The nanobody described here covers a largely helical surface of the bacterial ferritin-like metal-binding protein YciE. This surface mixes arginines and acidic residues with hydrophobic side chains and a flat stretch of glycine and alanine.

Target sequence: MRFQQIKDLLRYLEQVHQMLSRLYGRLEREADAERSRLLLAYLRGREDAAMGHLADYEQQVGSAVADTWLELGFAEDLIAGINRCELSSAMTTDEIVATATAFEEKLVSELSRLARECPTDNTTRVLDALATLEQQRLTRLVHGAHRLDDV

Starting nanobody sequence: EVQLVESGGGLVQPGGSLRLSCAASGVTSSIYAMGWFRQAPGKGREFVATHTTDDGEDRTNYADSVKGRFTISRDNAGNSVYLQMNSLRAEDTAVYYCLFIAEDSSNPWRADNYWGQGTQVTVSS

Predicted structure:
């Protein structure tokens, strides 16, 4: 996926989090075990919160930053990967955590790569901020999942 | 900061009833799940009852050991969860913890799971 301007990236990230929220909601309805459903409700909530924050962030940065040329892209189509994701109704909490961690790791990796390849300081600053936020979400995912798994 | 206040525990005779309450502060209106878990001495924490909301649809689930005896509910505002416990047995003796999966009002981009401090329920003659 190639982005012409910063706003195109921000809107794609909102869509990624929206699609993750929809995935976790579907898996939640399909899961047999209450622990799996509870973990998926947690993951769904994390994605809804992230989507809301990115919408606020786009307004906060203003049009001058949002209209800045980027002309870089992700190597993978993250949304296509989310759409292909399936787990059996007997899904375990370990399988759910591995799936969610893999998506989040790809997102952090792609943002970090763009930040390193970006030719301008202003664009690099936005990409670093986004990568840092997603890295913090990844760290909290692991800790939060462990707290729910131990119950 | 999210804070959960549990109440309603105590000592009760077998066959008796208790009602546990848990009030959350510091959460937004985005509450994705609420529940009750319990931990008896020397054992792991076990699932008792949950209430989840997905796409406007509410769903409750109970551990087999409490079905028909315990009822989970929430207030209209959604910031409190209750557990009505009837026909209590000695094996229901435990510390009961409430759980919220919710957005923190101080950090709304991030949802997390939050646990209460626990309230003791003792069923003894």
């Amino acid at each position: 996926m190639r982005f012409q301007q910063i706003k195109d990236l921000l809107r794609y990230l909102e869509q990624v989090h929206q699609m993750l929220s929809r995935l976790y909601g579907r898996l939640e309805r399909e899961a047999d075990a209450e622990r799996s459903r509870l973990l998926l409700a947690y993951l769904r909530g994390r994605e809804d919160a992230a989507m809301g924050h990115l919408a606020d962030y786009e307004q906060q940065v203003g049009s001058a930053v949002a209209d800045t040329w980027l002309e870089l892209g992700f190597a993978e189509d993250l949304i296509a990967g989310i759409n292909r994701c399936e787990l059996s109704s007997a899904m375990t909490t370990d399988e759910i955590v591995a799936t969610a961690t893999a998506f989040e790791e790809k997102l952090v990796s792609e943002l970090s790569r763009l930040a390193r390849e970006c030719p301008t300081d202003n664009t690099t600053r936005v990409l670093d901020a986004l990568a840092t936020l997603e890295q913090q979400r990844l760290t909290r995912l692991v800790h939060g999942a462990h707290r729910l798994d131990d119950v | 900061e999210v804070q959960l206040v549990e109440s309603g525990g105590g000592l009760v005779q077998p066959g008796g009833s208790l009602r546990l309450s848990c009030a959350a502060s510091g959460v937004t209106s985005s509450i994705y799940a609420m529940g009750w878990f319990r931990q008896a001495p020397g054992k792991g924490r076990e699932f008792v009852a949950t209430h989840t909301t997905d796409d406007g649809e509410d769903r409750t689930n109970y551990a087999d050991s409490v079905k028909g005896r315990f009822t989970i509910s929430r207030d209209n505002a959604g910031n409190s969860v209750y557990l009505q416990m009837n026909s209590l047995r000695a094996e229901d003796t435990a510390v009961y913890y409430c759980l919220f999966i919710a957005e923190d009002s101080s950090n709304p981009w991030r949802a997390d799971n939050y646990w209460g401090q626990g309230t003791q329920v003792t069923v003894s003659s």

Structures and binding outcomes alike are computational predictions, not measurements. Numbering runs sequentially along each chain and follows no antibody scheme. All mutations are in the binder, and each variant is built on and compared with the baseline, the best design so far.

## Variant 1: Y32D/T50D/R59H/A111I

In the starting design, Y32 of CDR1 lies against target G45 and D48, and A111 of CDR3 against target G45 and R46. In CDR2, T50 hydrogen-bonds to target E34, and R59 sits near the like-charged target R37. Versus the baseline, this variant is probably a much weaker binder. It has no reliable pose, perhaps because both new aspartates would face acidic residues.

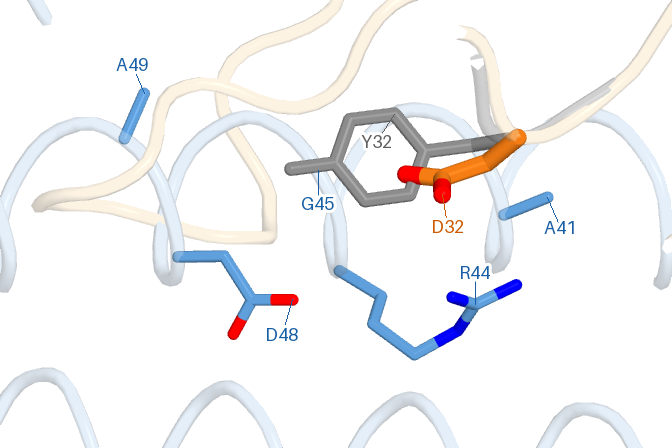
Y32D overlaid on the baseline pose near target G45 and D48, with the old side chain gray, the new one orange and target residues blue. Only one of the repeated predictions is pictured each time, with dashes for its possible hydrogen bonds; some don't hold up in repeat predictions, and the text doesn't count them.

## Variant 2: E103V/R110S

Within CDR3, E103 contacts target A49, and R110 rests against target R140 despite their shared charge. Next to the baseline, the variant is predicted to bind far worse. No dependable interface emerges, so removing a repulsive pair appears insufficient here.

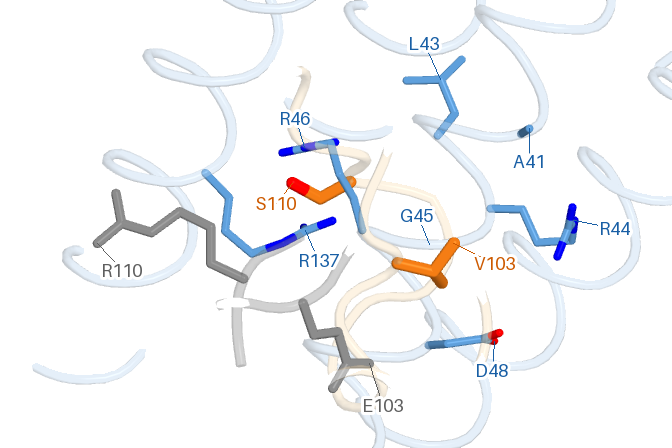
R110S and E103V overlaid on the baseline pose, with target R44, G45, R46 and R137.

## Variant 3: T53A/N113S

The backbone of T53 in CDR2 hydrogen-bonds to target R44, while N113 in CDR3 bonds to target G144 and R147 and touches L148. Predicted affinity is severely compromised. The pose is uncertain, but serine may be too short to keep the asparagine's bonds.

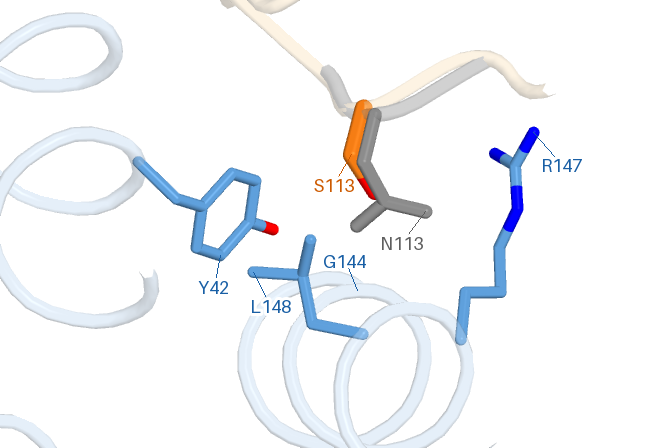
N113S beside target G144, R147 and L148.

## Variant 4: D112I/N113L

D112 in CDR3 forms salt bridges with target R140 and R147, alongside the hydrogen bonds of binder N113. There is reason to expect that these mutations make binding much weaker. The binder cannot be placed with confidence, plausibly because aliphatic side chains cannot replace those polar interactions.

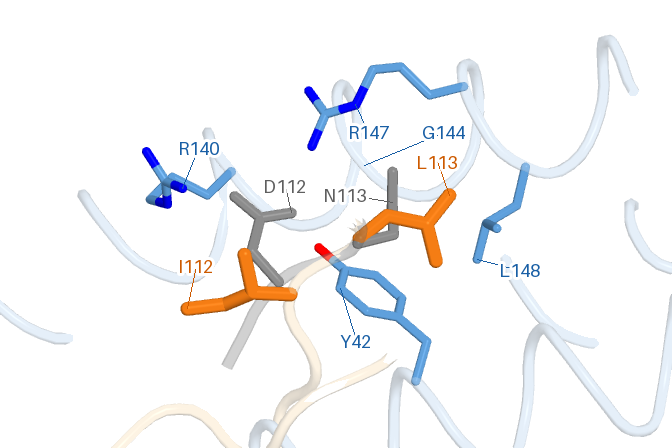
N113L and D112I overlaid on the baseline pose near target R140, G144 and R147.

## Variant 5: Y32L/E103I

Binder Y32 and E103 together cover target G45, D48 and A49. Judged against the baseline, the mutations confer greatly diminished predicted binding. With no trustworthy pose, the loss of the aromatic ring cannot be separated from that of the polar side chain.

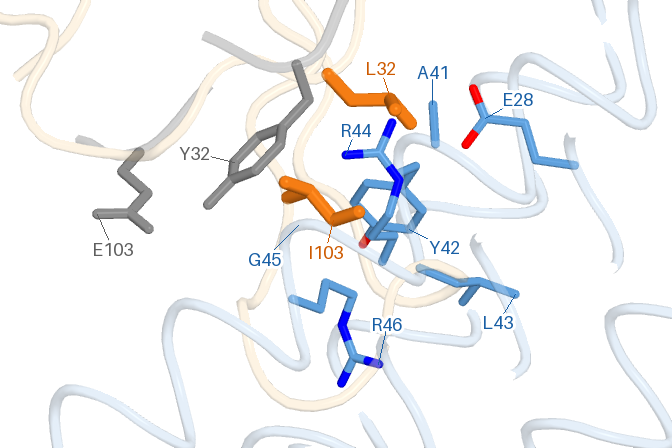
Y32L and E103I overlaid on the baseline pose near target R44, G45 and R46.

## Variant 6: Y32H/A111G

Binder Y32 and A111 both lie against target G45. Versus the baseline, this variant is probably the weaker binder by far. Its placement is unresolved. Glycine leaves a helix backbone exposed, and two smaller binder residues may cover it poorly.

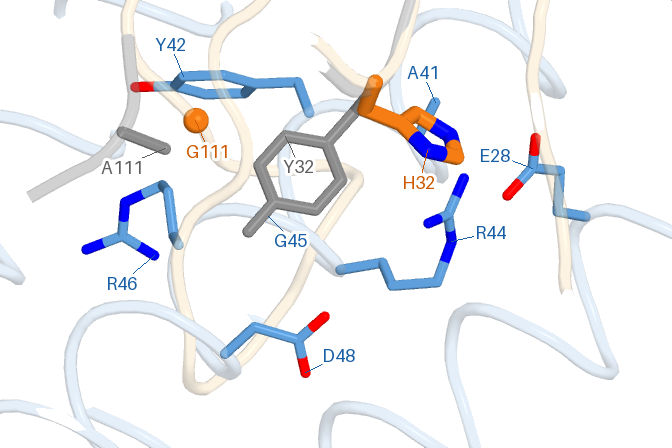
Y32H and A111G overlaid on the baseline pose around target G45, R46 and D48.

## Variant 7: A33T/R59Q/I101W/D112K

A33 in CDR1 grazes target A41, and I101 in CDR3 contacts target Y42. Binder R59 neighbours target R37, while D112 pairs with target R140 and R147. Next to the baseline, the variant is expected to bind far worse. No clear pose results. Lysine facing two arginines and a bulky tryptophan are both plausible liabilities.

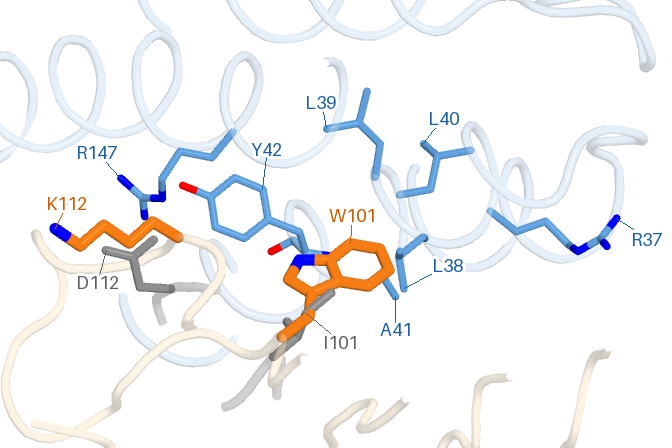
I101W and D112K overlaid on the baseline pose near target L38, Y42 and R147.

## Variant 8: A33L/T50I/L99M/A111S

L99 in CDR3 nestles against target L38 and L148, while binder A33, T50 and A111 face target A41, E34 and G45, respectively. Computed affinity is heavily compromised. Isoleucine cannot keep the threonine's side-chain hydrogen bond, but four changes and an unreliable pose leave the cause open.

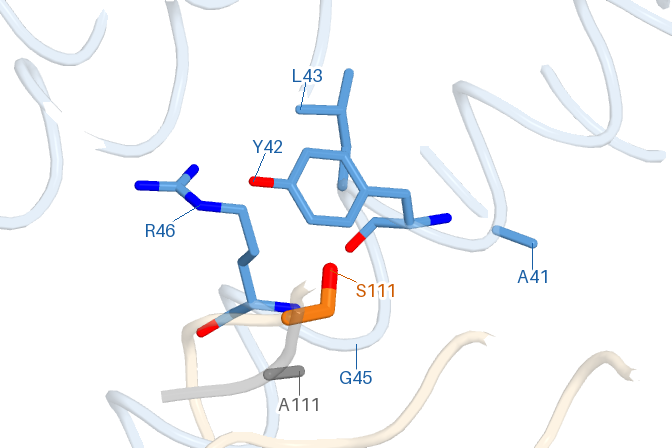
A111S overlaid on the baseline pose beside target G45 and R46.

## Variant 9: R59T/D112E

Binder R59 lies close to target R37, and D112 bridges target R140 and R147. There is reason to expect much weaker binding from this pair of mutations. No convincing complex is modelled, although position 112 keeps its negative charge.

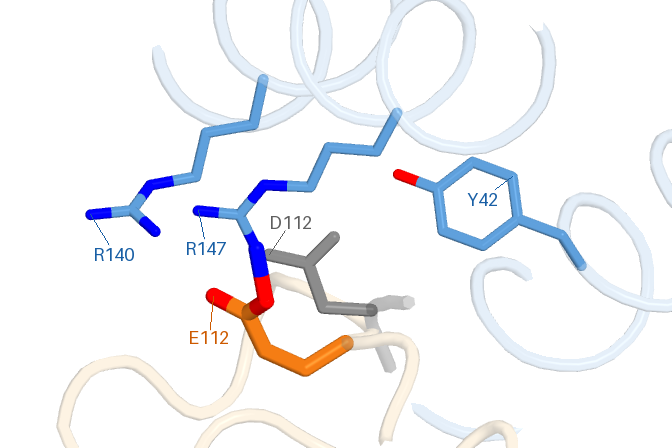
D112E with target Y42, R140 and R147.

## Variant 10: P108I/D112E

The same change to the salt-bridging D112 now accompanies one at P108, a CDR3 residue that only brushes target A49. Judged against the baseline, the pair confers diminished predicted binding. The pose is again uncertain. Glutamate's extra length may be at fault in both variants, though D112E is never tested alone.

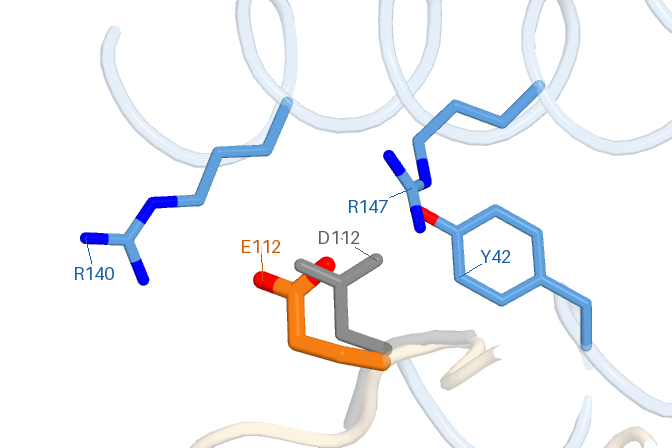
D112E near target Y42, R140 and R147.

## Variant 11: Y32L/D54N/R59Y/R110L

D54 in CDR2 forms salt bridges with target R29 and R44 but lies near the acidic E28. Binder Y32 covers target G45, while R59 and R110 each face a target arginine. Versus the baseline, this variant is probably a far weaker binder. It removes three like-charge pairings yet finds no settled pose, so the contacts offer no explanation.

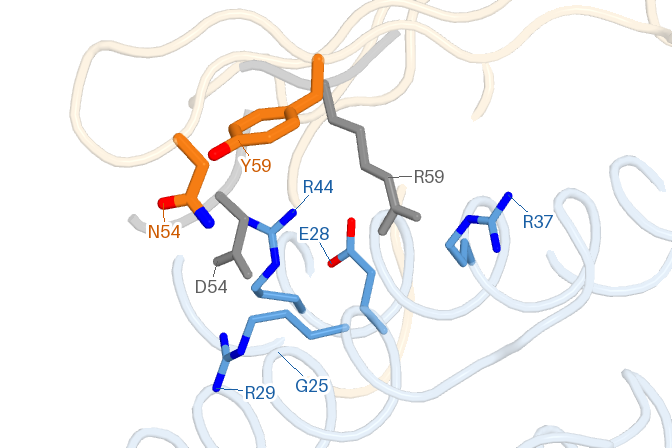
D54N and R59Y overlaid on the baseline pose near target E28, R29, R37 and R44.

## Variant 12: T52I/E103Q

T52 in CDR2 scarcely reaches target E28, and binder E103 rests on target A49. Next to the baseline, the variant is predicted to bind far better, and it becomes the new baseline.

I52 packs against target E28 and R37, while Q103 only skims target A49. Binder R59 trades its proximity to target R37 for a salt bridge with E28 and contact with R29, although binder D54 loses its hold on target R44. Fuller packing and better charge pairing may explain the gain, but neutralising position 103 could also contribute.

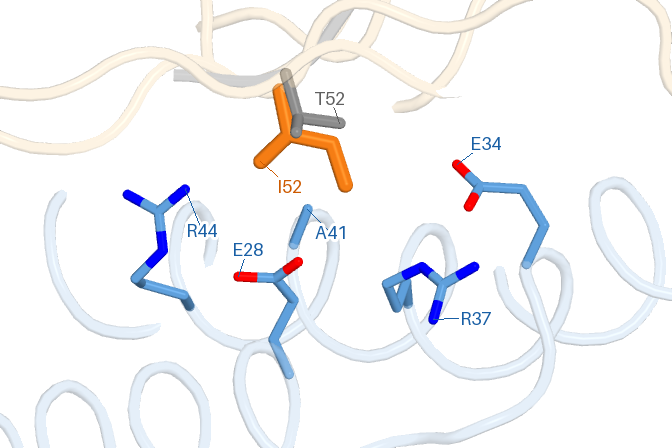
T52I among target E28, E34, R37 and R44.

## Variant 13: I52S/D54N/R110Y/A111P

In this baseline, I52 contacts target E28 and R37, D54 pairs with target R29, R110 lies against target R140, and A111 touches target G45. Predicted affinity is improved, and all four mutations join E103Q in the new baseline.

S52 makes little contact, and binder R59 loses its salt bridge but bonds to the backbone of target R29. N54 hydrogen-bonds to target E28 and the G25 backbone. Y110 bonds to target Q136 while still covering R140, P111 spans target G45, R46 and A49, and binder W109 gains target G52 and D56. Neutral hydrogen-bonding groups probably relieve repulsion, and proline may stiffen the loop against the flat helix face. D54N also occurs in variant 11, so the accompanying mutations appear to matter.

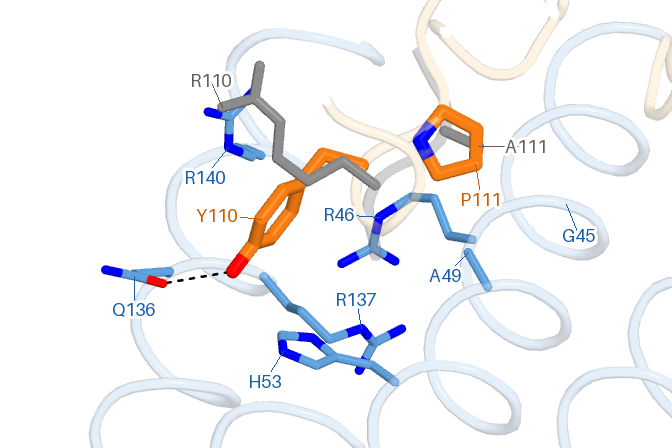
A111P and R110Y with target G45, R46, A49, Q136 and R140.

## Variant 14: T53K/W109T/Y110E/P111E

Binder T53 bonds to target R44. In CDR3, W109 covers target G52, H53 and D56, Y110 meets target Q136 and R140, and P111 lies over target G45, R46 and A49. There is reason to expect that these mutations make binding far weaker.

K53 keeps the backbone bond, but T109 shifts to target Q136 and R140, E110 has no stable partner, and E111 pairs with target R147. The new salt bridge apparently cannot repay the packing lost with three rings.

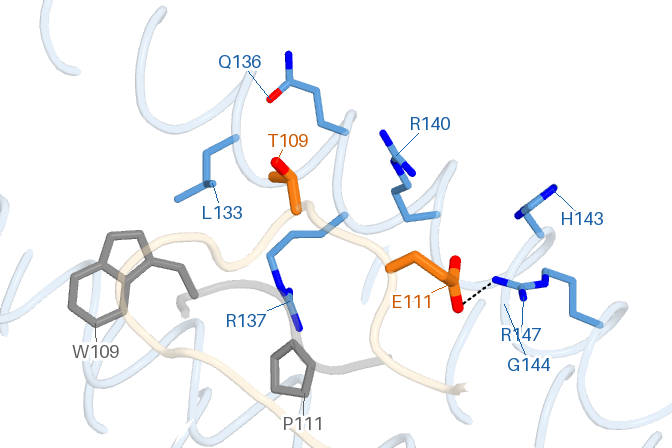
P111E and W109T near target Q136, R140 and R147, with the baseline binder overlaid on the new pose.

## Variant 15: P108Y/Y110G

Binder P108 hardly contacts target A49, whereas Y110 engages target Q136 and R140. Judged against the baseline, the pair is predicted to confer diminished binding.

Y108 gains packing and a backbone hydrogen bond with target H53, but G110 makes almost no contact, and binder W109 leaves target G52, H53 and D56 for L133. Losing the tyrosine at 110 and displacing the tryptophan probably outweigh the gain.

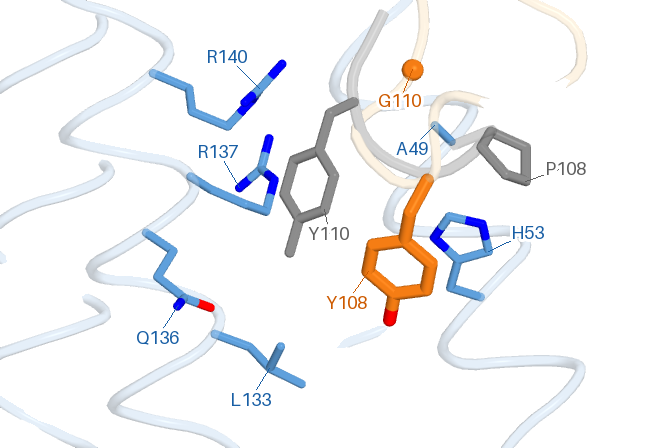
Y110G and P108Y with target A49, H53, Q136 and R140.

## Variant 16: N54D/Q103E/Y110R/P111A

These mutations restore four starting residues. Beforehand, N54 bonds to target G25 and E28, Q103 skims target A49, Y110 bonds to target Q136, and P111 covers the patch around target G45. Versus the baseline, this variant is probably much the weaker binder.

D54 regains salt bridges with target R29 and R44 but lacks the asparagine's hydrogen bonds. R110 again confronts target R140, and E103 touches target A49 while A111 no longer does. This suggests that the four baseline residues, as a group, suit the site better despite forming fewer salt bridges.

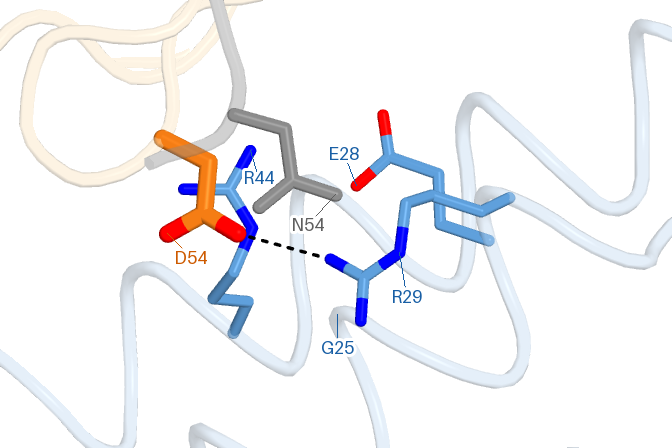
N54D among target G25, E28, R29 and R44.

## Variant 17: T50A/P108L

Binder T50 hydrogen-bonds to target E34 and packs against E34 and L38, while P108 lies at the fringe of target A49. Next to the baseline, the variant is modelled as binding far worse.

A50 keeps only a glancing contact with target L38, L108 adds nothing, and binder W109 slips from target G52 and D56 towards L133. The missing hydroxyl is a likely cause, although both modelled replacements of P108 coincide with a shifted tryptophan.

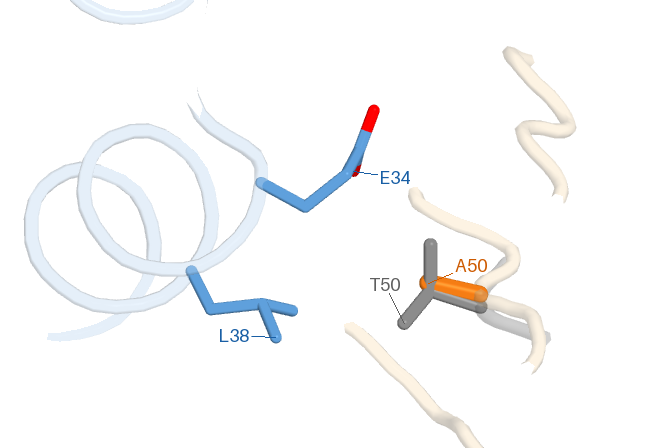
T50A beside target E34 and L38.

## Variant 18: S52N/N54Y/I101V/P111T

Binder S52 lies near target E28, to which N54 bonds. I101 contacts target L38 and Y42, and P111 covers target G45, R46 and A49. Expected affinity is severely compromised. No credible pose is available, so crowding in CDR2 and looser packing in CDR3 remain conjectures.

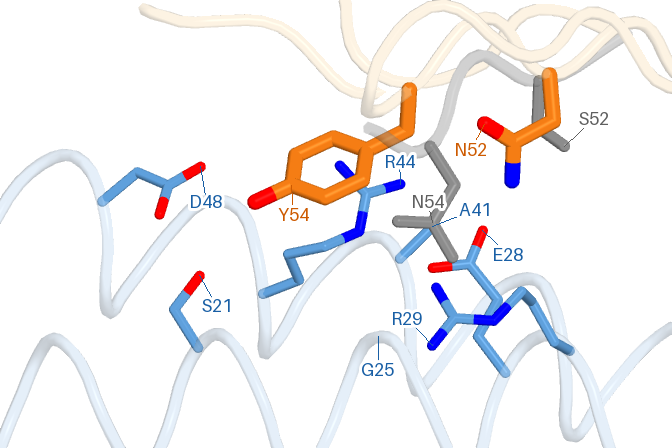
N54Y and S52N overlaid on the baseline pose near target G25, E28, R29 and R44.

## What the target asks of a binder

The best design overall is variant 13, which carries T52S/D54N/E103Q/R110Y/A111P relative to the start. It is predicted to bind far better than the starting nanobody, with a confidently modelled interface.

Final sequence: EVQLVESGGGLVQPGGSLRLSCAASGVTSSIYAMGWFRQAPGKGREFVATHSTNDGEDRTNYADSVKGRFTISRDNAGNSVYLQMNSLRAEDTAVYYCLFIAQDSSNPWYPDNYWGQGTQVTVSS

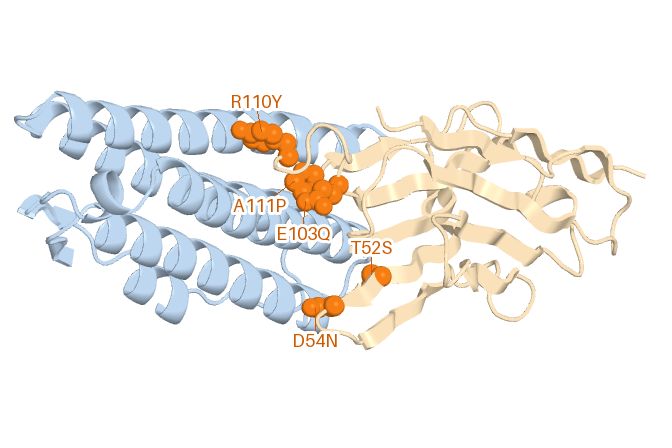
The final complex, with the target pale blue, the binder pale orange and the side chains changed by T52S/D54N/E103Q/R110Y/A111P as orange spheres.

The predictions favor a CDR3 that lays rings across the helices: W109 on target G52, H53 and D56, Y110 on target Q136 and R140, and the compact P111 on target G45, R46 and A49. Hydrophobic binder residues F37, L99, I101 and W115 cover target L38, Y42, L148 and V151.

Elsewhere they favor neutral hydrogen-bonding side chains: binder T50 and N61 for target E34, N54 for target G25 and E28, and N113 for the backbone of target G144. Both improved designs carry glutamine at 103, while position 52 accommodates isoleucine or serine in their respective settings.

The predictions argue against placing like charges together, stripping the CDR3 rings, or making the polar residues at 50 and 113 aliphatic. Every variant replacing binder Y32, P108 or D112 also fares worse, although the last two make no substantial contact in the final model. Because no mutation is tested alone, these preferences are best read as applying to combinations of residues.